Antibody mutations against a Thoeris anti-defense 2-like domain-containing protein from the Parcubacteria group

Target, whose residues appear without a chain label: MKKNLSQSPVPPKKESNKIVTNLSFPNAIQAIINGKKVRRVEWSSLKEYGLLKDNFLMIHRNGKFHTWIVSEGDLLAIDWVIVN

Starting antibody, with heavy (HC) and light (LC) chains each numbered sequentially: VH: DVQLQESGPSLVKPSQTLSLTCSVTGDPEKVNNLSWIRKFPGNRLEYMGYVIFEDITAYNPSLKSRISITRDTSKNQYYLDLNSVTTEDTATYYCANYGGSYWGQGTLVTVSA VL: DIVLTQSPATLSVTPGNSVSLSCRASQSVGFAVHWYQQKSHESPRLLIKYARVRMSGIPSRFRGRGRGTRFRLSINSVETEDFGMYFCQQVQSDNKTFGGGTKLEIK

Predicted starting complex, target first:
Amino acid sequence: MKKNLSQSPVPPKKESNKIVTNLSFPNAIQAIINGKKVRRVEWSSLKEYGLLKDNFLMIHRNGKFHTWIVSEGDLLAIDWVIVN
Amino acid sequence: DVQLQESGPSLVKPSQTLSLTCSVTGDPEKVNNLSWIRKFPGNRLEYMGYVIFEDITAYNPSLKSRISITRDTSKNQYYLDLNSVTTEDTATYYCANYGGSYWGQGTLVTVSA
Amino acid sequence: DIVLTQSPATLSVTPGNSVSLSCRASQSVGFAVHWYQQKSHESPRLLIKYARVRMSGIPSRFRGRGRGTRFRLSINSVETEDFGMYFCQQVQSDNKTFGGGTKLEIK
């Protein structure tokens, strides 16, 4: 299911740019295969994301791309979101 | 390296609004998503809600009519407003990052006439 | 809402012995349970994410297990620093409810 979210008032933001949230890791991987970028809600920087790049599962962090070593915490997480 | 600190009044009268601030210092870019939790006398923890990127919020249904969680990213501050308080809102209030790995020290708020 | 029931409410143990703390969810939450420790006058400390993933810096004597509705936190060879409150939290839903806690105290 799509998940749908200024400085107040709180309600106006829900109509414009919906973010698909609360994904499991398998669903996040499917999104990556479909060409999307994904991240965890809990990741600190909004510029951190995972994707498929150069035939590898990669993570963007600190302006650079790295081979993404997926942790058990990532595998079990359910706070994955699709990002632009 | 990341520090969270709650601030606000320690005494609030019934029917007033409790307003608290969580300030993030050290490495504030490591906290973009923030939760509020409170601990009642008797050691019961209650999740109050969160605000995450794009100002998406979710609230405990028992508080939904009275609670507002907001943020000011330019100040690295997060805010809790709880309207129409009663003595049952007396608790220690904590802010914590969404994932729960960083917590503030907590601030005791007493609601008393 | 998803209710978490922790048992026992209090668990007395002699240092060096092992204990197991129980957390039961009112409906399945998959692996979406976290465990916290809270000592007197301190903030909660995250021990375990997603039922079994130990956080960095947490001693290996802490182990989490479970899935679905039944979860346990084991502490092998309890040390004096381990006494305090332990809470489980479910993160399956947006209202991330806590259990009522288990007090671990010296016997």

All structures and binding outcomes here come from computation, not measurement.

1. HC Phe53 in CDR-H2 rests on Ile19, Val41, Leu46 and Val81, while HC Val31 grazes Ser44 and HC Thr57 grazes Val10. What happens to binding with HC Phe53 to Ile, HC Val31 to Leu and HC Thr57 to Val? It probably improves, and this mutant becomes the template. HC Ile53 touches the hydrophobic patch only lightly, but the antibody shifts and HC Asn32 gains a hydrogen bond to the Trp43 backbone. The smaller side chain may permit this, though no mutation is tested alone.

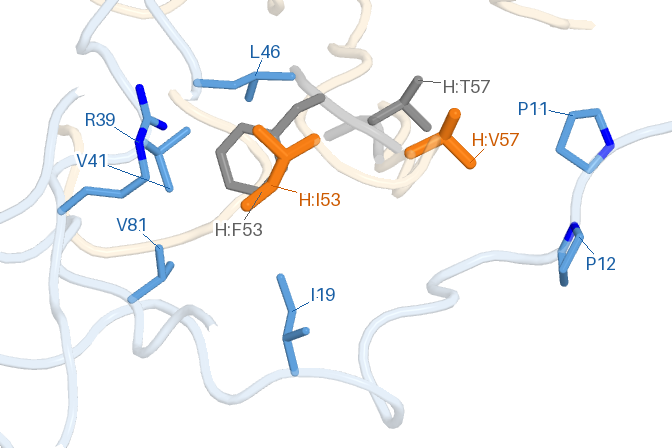
HC Phe53 to Ile and HC Thr57 to Val near Ile19, Val41, Leu46 and Val81, with old side chains gray, new ones orange and target residues blue. Dashes in these pictures mark polar contacts in a single prediction; the text follows the consensus of the predictions, so the two can differ.

2. In CDR-H1, HC Asn32 hydrogen-bonds to the Trp43 and Ser44 backbone, and the HC Lys30 backbone bonds to Ser44; HC Tyr59 brushes Lys13. Would HC Lys30 to Asn, HC Asn32 to Thr and HC Tyr59 to Ala improve on the template? No, a predicted setback. Those bonds disappear, perhaps because threonine cannot match the reach of asparagine's amide.

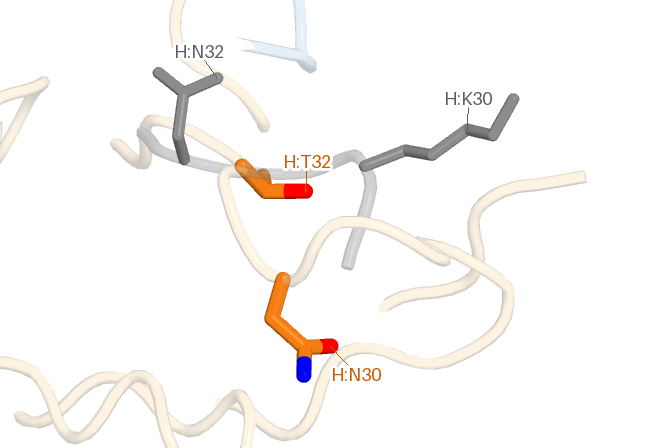
HC Asn32 to Thr and HC Lys30 to Asn, with the template overlaid on the new pose.

3. LC Val53 in CDR-L2 lies against the target helix at Glu72 and Gly73, and HC Leu31 skims Ser44. Do LC Val53 to Gln and HC Leu31 to Phe damage the interface? Yes, binding likely suffers badly. LC Gln53 only grazes Gly73, and LC Arg52 leaves Leu76. A long polar side chain may fit this helix poorly.

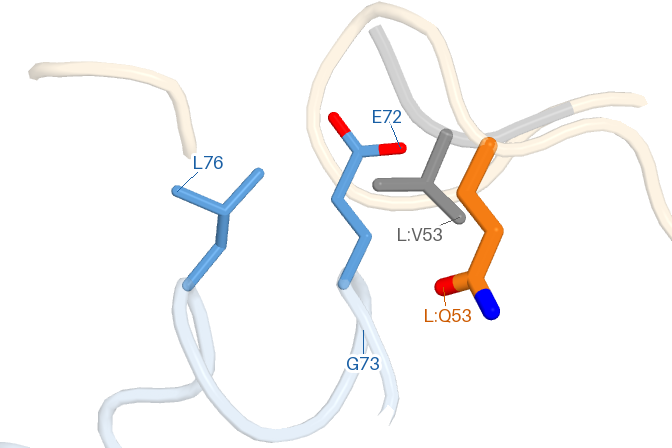
LC Val53 to Gln beside Glu72, Gly73 and Leu76.

4. HC Tyr98 in CDR-H3 contacts Val41, Glu42 and Asp79, and HC Tyr59 brushes Lys13. Should HC Tyr98 to Asp with HC Tyr59 to Pro keep, gain or lose binding? It is likely to lose a great deal, and no reliable complex emerges. Aspartate would face two acidic residues, and proline may distort CDR-H2.

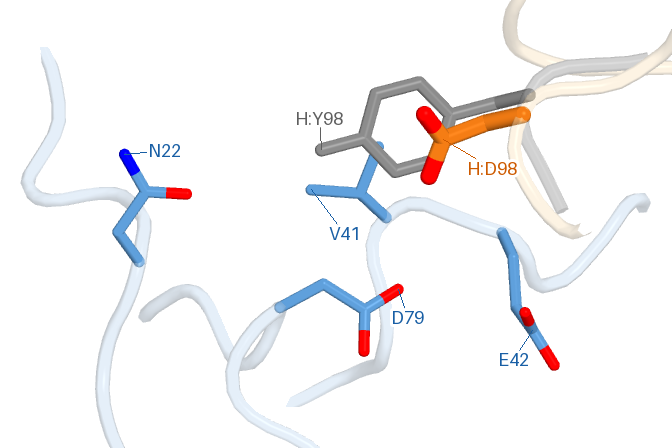
HC Tyr98 to Asp, placed in the template's pose near Val41, Glu42 and Asp79.

5. HC Ile52 touches Val41, HC Gly99 grazes Glu42, and LC Arg52 forms a salt bridge with Glu72. True or false: HC Ile52 to Tyr, HC Gly99 to Ile and LC Arg52 to Pro would outperform the template. False, the mutant is predicted to underperform. HC Tyr52 bonds to Arg39 and HC Ile99 meets Glu42, but HC Tyr98 loses Glu42 and the salt bridge goes. These losses plausibly outweigh the gains.

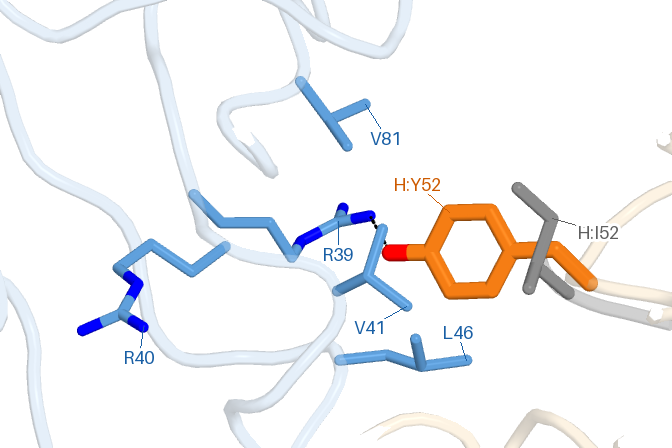
HC Ile52 to Tyr near Arg39, Val41 and Val81.

6. HC Asp27 has no lasting target contact, and HC Leu31 skims Ser44. How does binding respond to HC Asp27 to Thr and HC Leu31 to His? It probably improves, making this the new template. Neither position gains contacts, but HC Glu29 now meets Ser45 and HC Asn33 bonds to the Glu42 backbone, while LC Asp94 loses its bond to Asn22. The benefit may come indirectly, through the shape of CDR-H1.

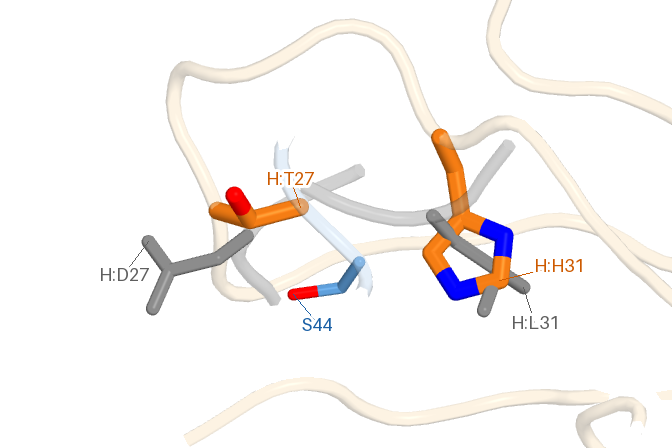
HC Leu31 to His and HC Asp27 to Thr, with Ser44.

7. HC Asn33 hydrogen-bonds to the backbone of Val41, Glu42 and Trp43, and HC Ile56 rests on Ile19. Would switching to HC Asn33 to Val and HC Ile56 to Leu be an advance? No, a large predicted setback. HC Val33 merely touches Val41, HC Leu56 leaves Ile19, and HC Asn32 loses its Ser44 bond. Nonpolar contact seems a poor substitute for an amide that pairs with backbone.

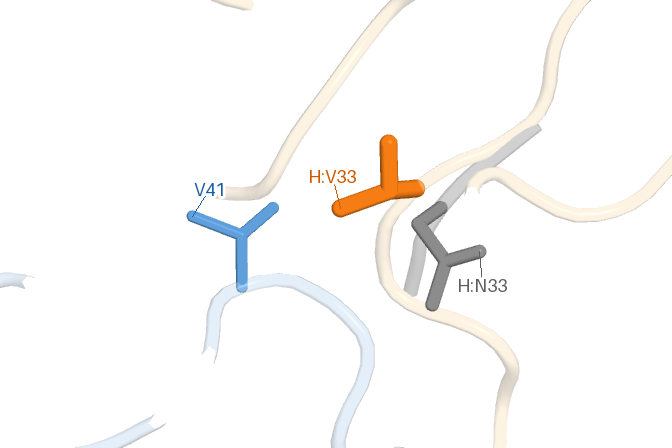
HC Asn33 to Val beside Val41, with the template overlaid on the new pose.

8. With HC Asn33 bonded to that loop and LC Val53 against Glu72 and Gly73, do HC Asn33 to Phe and LC Val53 to Leu harm the interface? Yes, binding likely suffers severely. HC Phe33 reaches Val41 and Leu46, and LC Leu53 meets Glu72 and Leu76. However, both HC Asn32 bonds vanish along with those of HC Asn33, which extra packing apparently cannot offset.

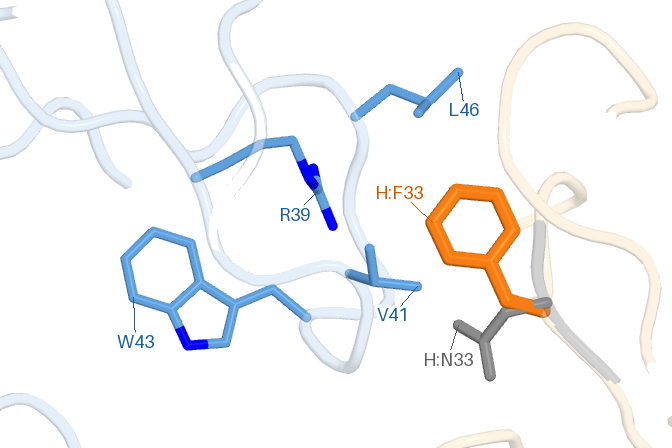
HC Asn33 to Phe near Val41, Trp43 and Leu46, with the template overlaid on the new pose.

9. HC Glu29 touches Ser45, HC Asn32 bonds to Trp43 and Ser44, and HC Gly99 grazes Glu42. Is binding kept, gained or lost with HC Glu29 to Tyr, HC Asn32 to Asp and HC Gly99 to Ser? Much is likely lost. HC Tyr29 covers Ser44 and Ser45 and HC Ser99 meets Glu42, but HC Asp32 forms neither bond. Aspartate has asparagine's shape without its hydrogen-bond donor, which may be the problem.

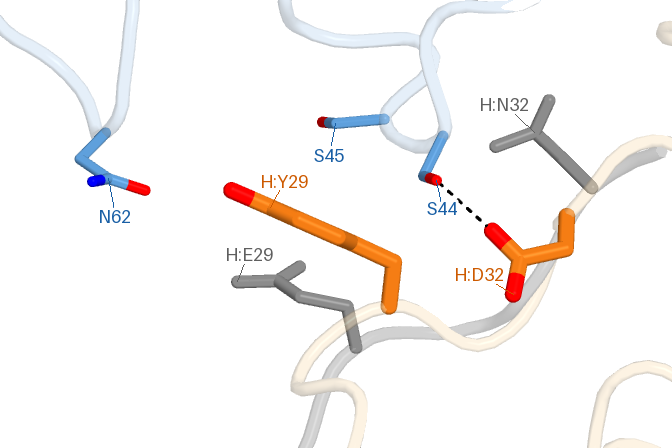
HC Asn32 to Asp and HC Glu29 to Tyr near Ser44 and Ser45, with the template overlaid on the new pose.

10. HC Asn32 also rests on Leu46, LC Ala32 brushes Ile78, and LC Val53 meets the helix. True or false: HC Asn32 to Phe, LC Ala32 to Tyr and LC Val53 to Gly would beat the template. False, the prediction is far poorer, with no dependable pose. Lost hydrogen bonds, crowding by the rings and reduced helix contact could all contribute.

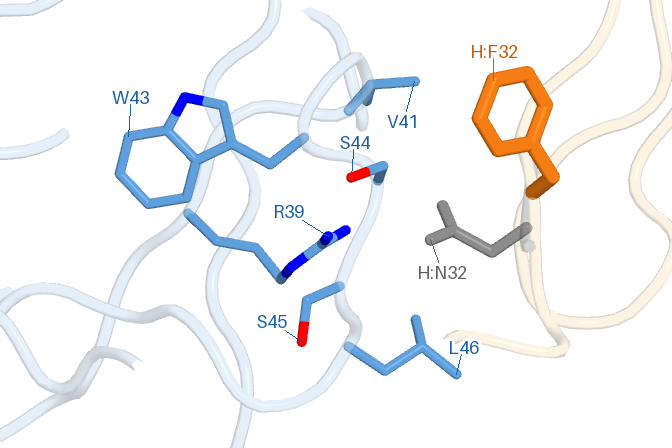
HC Asn32 to Phe, placed in the template's pose near Trp43, Ser44 and Leu46.

11. LC Tyr50 lies across Leu76, Ala77 and Ile78, and HC Gly99 grazes Glu42. What follows from LC Tyr50 to Glu and HC Gly99 to Asp? Binding probably deteriorates sharply, and the antibody cannot be placed with confidence. One new acid would face a hydrophobic surface and the other a like charge, both plausibly costly.

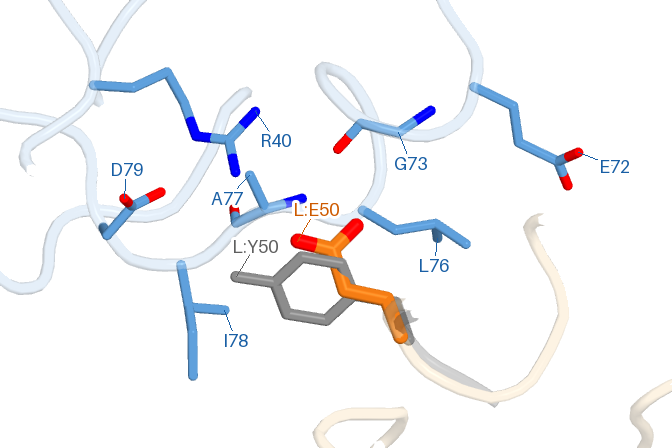
LC Tyr50 to Glu, placed in the template's pose near Leu76, Ala77 and Ile78.

12. HC Tyr98 contacts Val41, Glu42 and Asp79, framework residue LC Lys49 pairs with Glu42 close to Arg40, and LC Val53 meets the helix. Would HC Tyr98 to Ile, LC Lys49 to Thr and LC Val53 to Ala be an upgrade? No, a major predicted setback, without a trustworthy pose. Any relief of repulsion from Arg40 seems outweighed by losing the salt bridge and shrinking two contact residues.

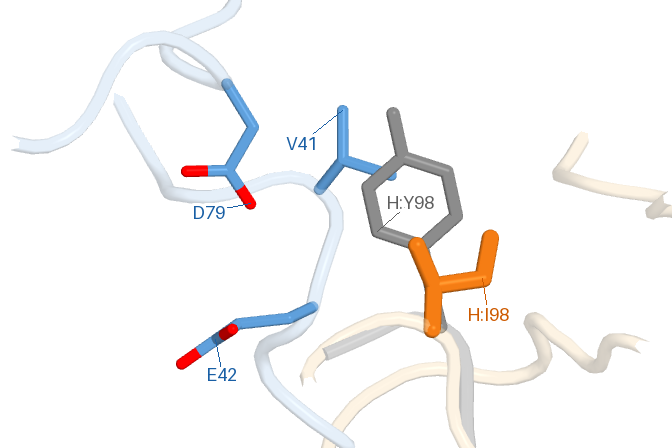
HC Tyr98 to Ile, placed in the template's pose near Val41, Glu42 and Asp79.

13. HC Ile53 rests on Ile19 and Val81, HC Lys30 skims Ser44, and LC Gln92 brushes Ile78. Do HC Ile53 to Asn, HC Lys30 to Ser and LC Gln92 to Trp hurt the interface? Yes, binding likely suffers greatly. HC Ser30 gains Ser45 and Leu46, but HC Asn53 leaves its hydrophobic partners, and both CDR-H1 asparagines lose backbone bonds. A polar side chain probably suits that patch poorly.

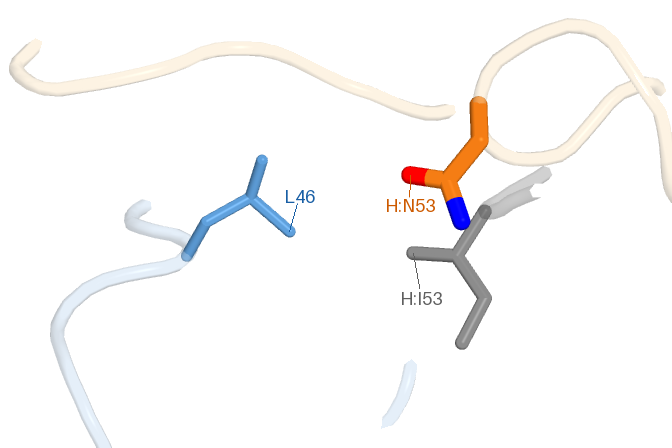
HC Ile53 to Asn beside Leu46, with the template overlaid on the new pose.

14. HC Asn32 and HC Asn33 bond to the backbone from Val41 to Ser44, and LC Gln92 brushes Ile78. Should HC Asn32 to Trp, HC Asn33 to Tyr and LC Gln92 to Trp keep, gain or lose binding? A heavy loss is likely. HC Trp32 finds no steady partner, HC Tyr33 only contacts Val41, and LC Trp92 adds nothing evident. Large rings seem unable to reproduce the amides' bonding geometry.

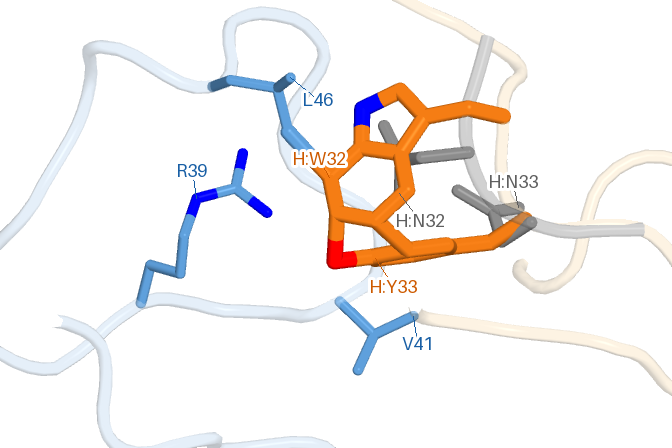
HC Asn33 to Tyr and HC Asn32 to Trp near Arg39, Val41 and Leu46, with the template overlaid on the new pose.

15. HC Ile53 touches Ile19 and Val81, and HC Tyr98 touches Val41, Glu42 and Asp79. True or false: HC Ile53 to Met with HC Tyr98 to Trp would outdo the template. False, it is expected to fall far short. Both positions keep their partners, although the antibody shifts and HC Ile52 leaves Thr21. The contacts do not explain so large a drop.

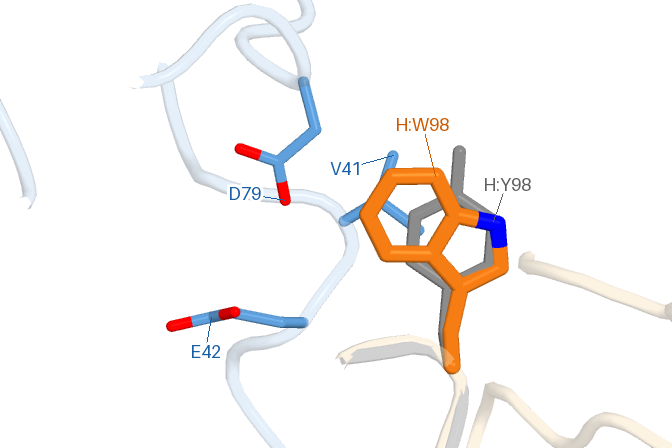
HC Tyr98 to Trp near Val41, Glu42 and Asp79, with the template overlaid on the new pose.

16. HC Asn32 bonds to Trp43 and Ser44, and HC Glu54 grazes Ile19. What becomes of binding with HC Asn32 to Pro and HC Glu54 to His? It probably deteriorates. HC Pro32 cannot donate hydrogen bonds, and HC Asn33 loses Glu42. HC His54 settles on Ile19 and HC His31 gains a backbone bond to Ser44, perhaps compensating in part.

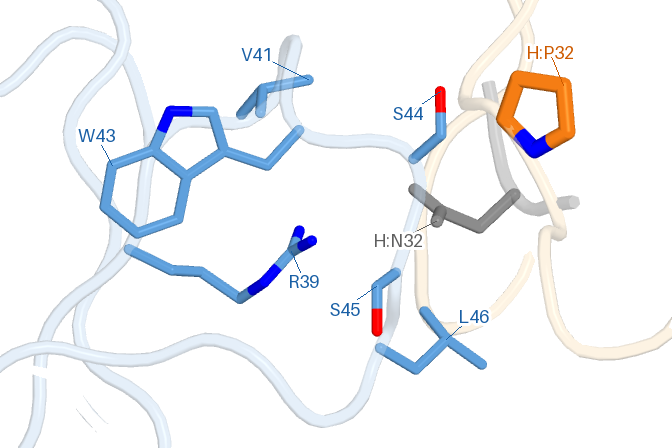
HC Asn32 to Pro near Trp43, Ser44 and Leu46.

The best design is mutant 6, predicted to bind far better than the starting antibody. It carries HC Asp27 to Thr, HC Val31 to His, HC Phe53 to Ile and HC Thr57 to Val.

Final sequence: VH: DVQLQESGPSLVKPSQTLSLTCSVTGTPEKHNNLSWIRKFPGNRLEYMGYVIIEDIVAYNPSLKSRISITRDTSKNQYYLDLNSVTTEDTATYYCANYGGSYWGQGTLVTVSA VL: DIVLTQSPATLSVTPGNSVSLSCRASQSVGFAVHWYQQKSHESPRLLIKYARVRMSGIPSRFRGRGRGTRFRLSINSVETEDFGMYFCQQVQSDNKTFGGGTKLEIK

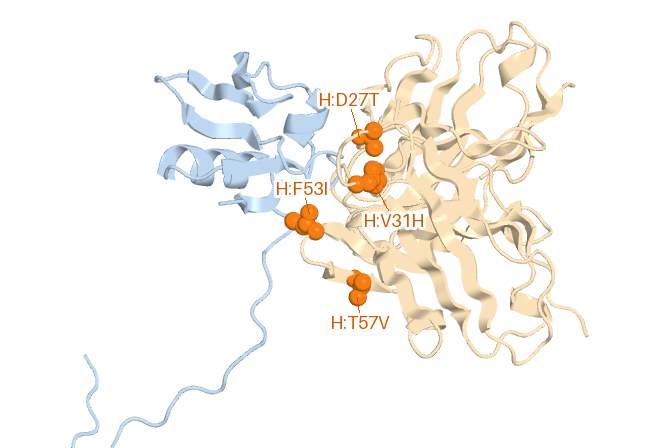
The final complex, with the target pale blue, the antibody pale orange and the changed side chains as orange spheres.

The predictions favor asparagines at HC 32 and HC 33, whose amides bond to the target backbone from Val41 to Ser44. Every mutant replacing either does worse, although each also carries other mutations. Nearby, they favor isoleucines at HC 52, HC 53 and HC 56 against the largely hydrophobic patch of Ile19, Thr21, Val41 and Val81, and tyrosine at HC 98 over Val41, Glu42 and Asp79.

On the light chain, the favored arrangement has LC Phe31 on Leu76, LC Tyr50 across Leu76 to Ile78, and compact LC Val53 against the helix. Positive charges at LC Lys49 and LC Arg52 pair with Glu42 and Glu72. The predictions argue against acids near Glu42 and Asp79, polar replacements on the hydrophobic patches, and trading backbone hydrogen bonds for bulk.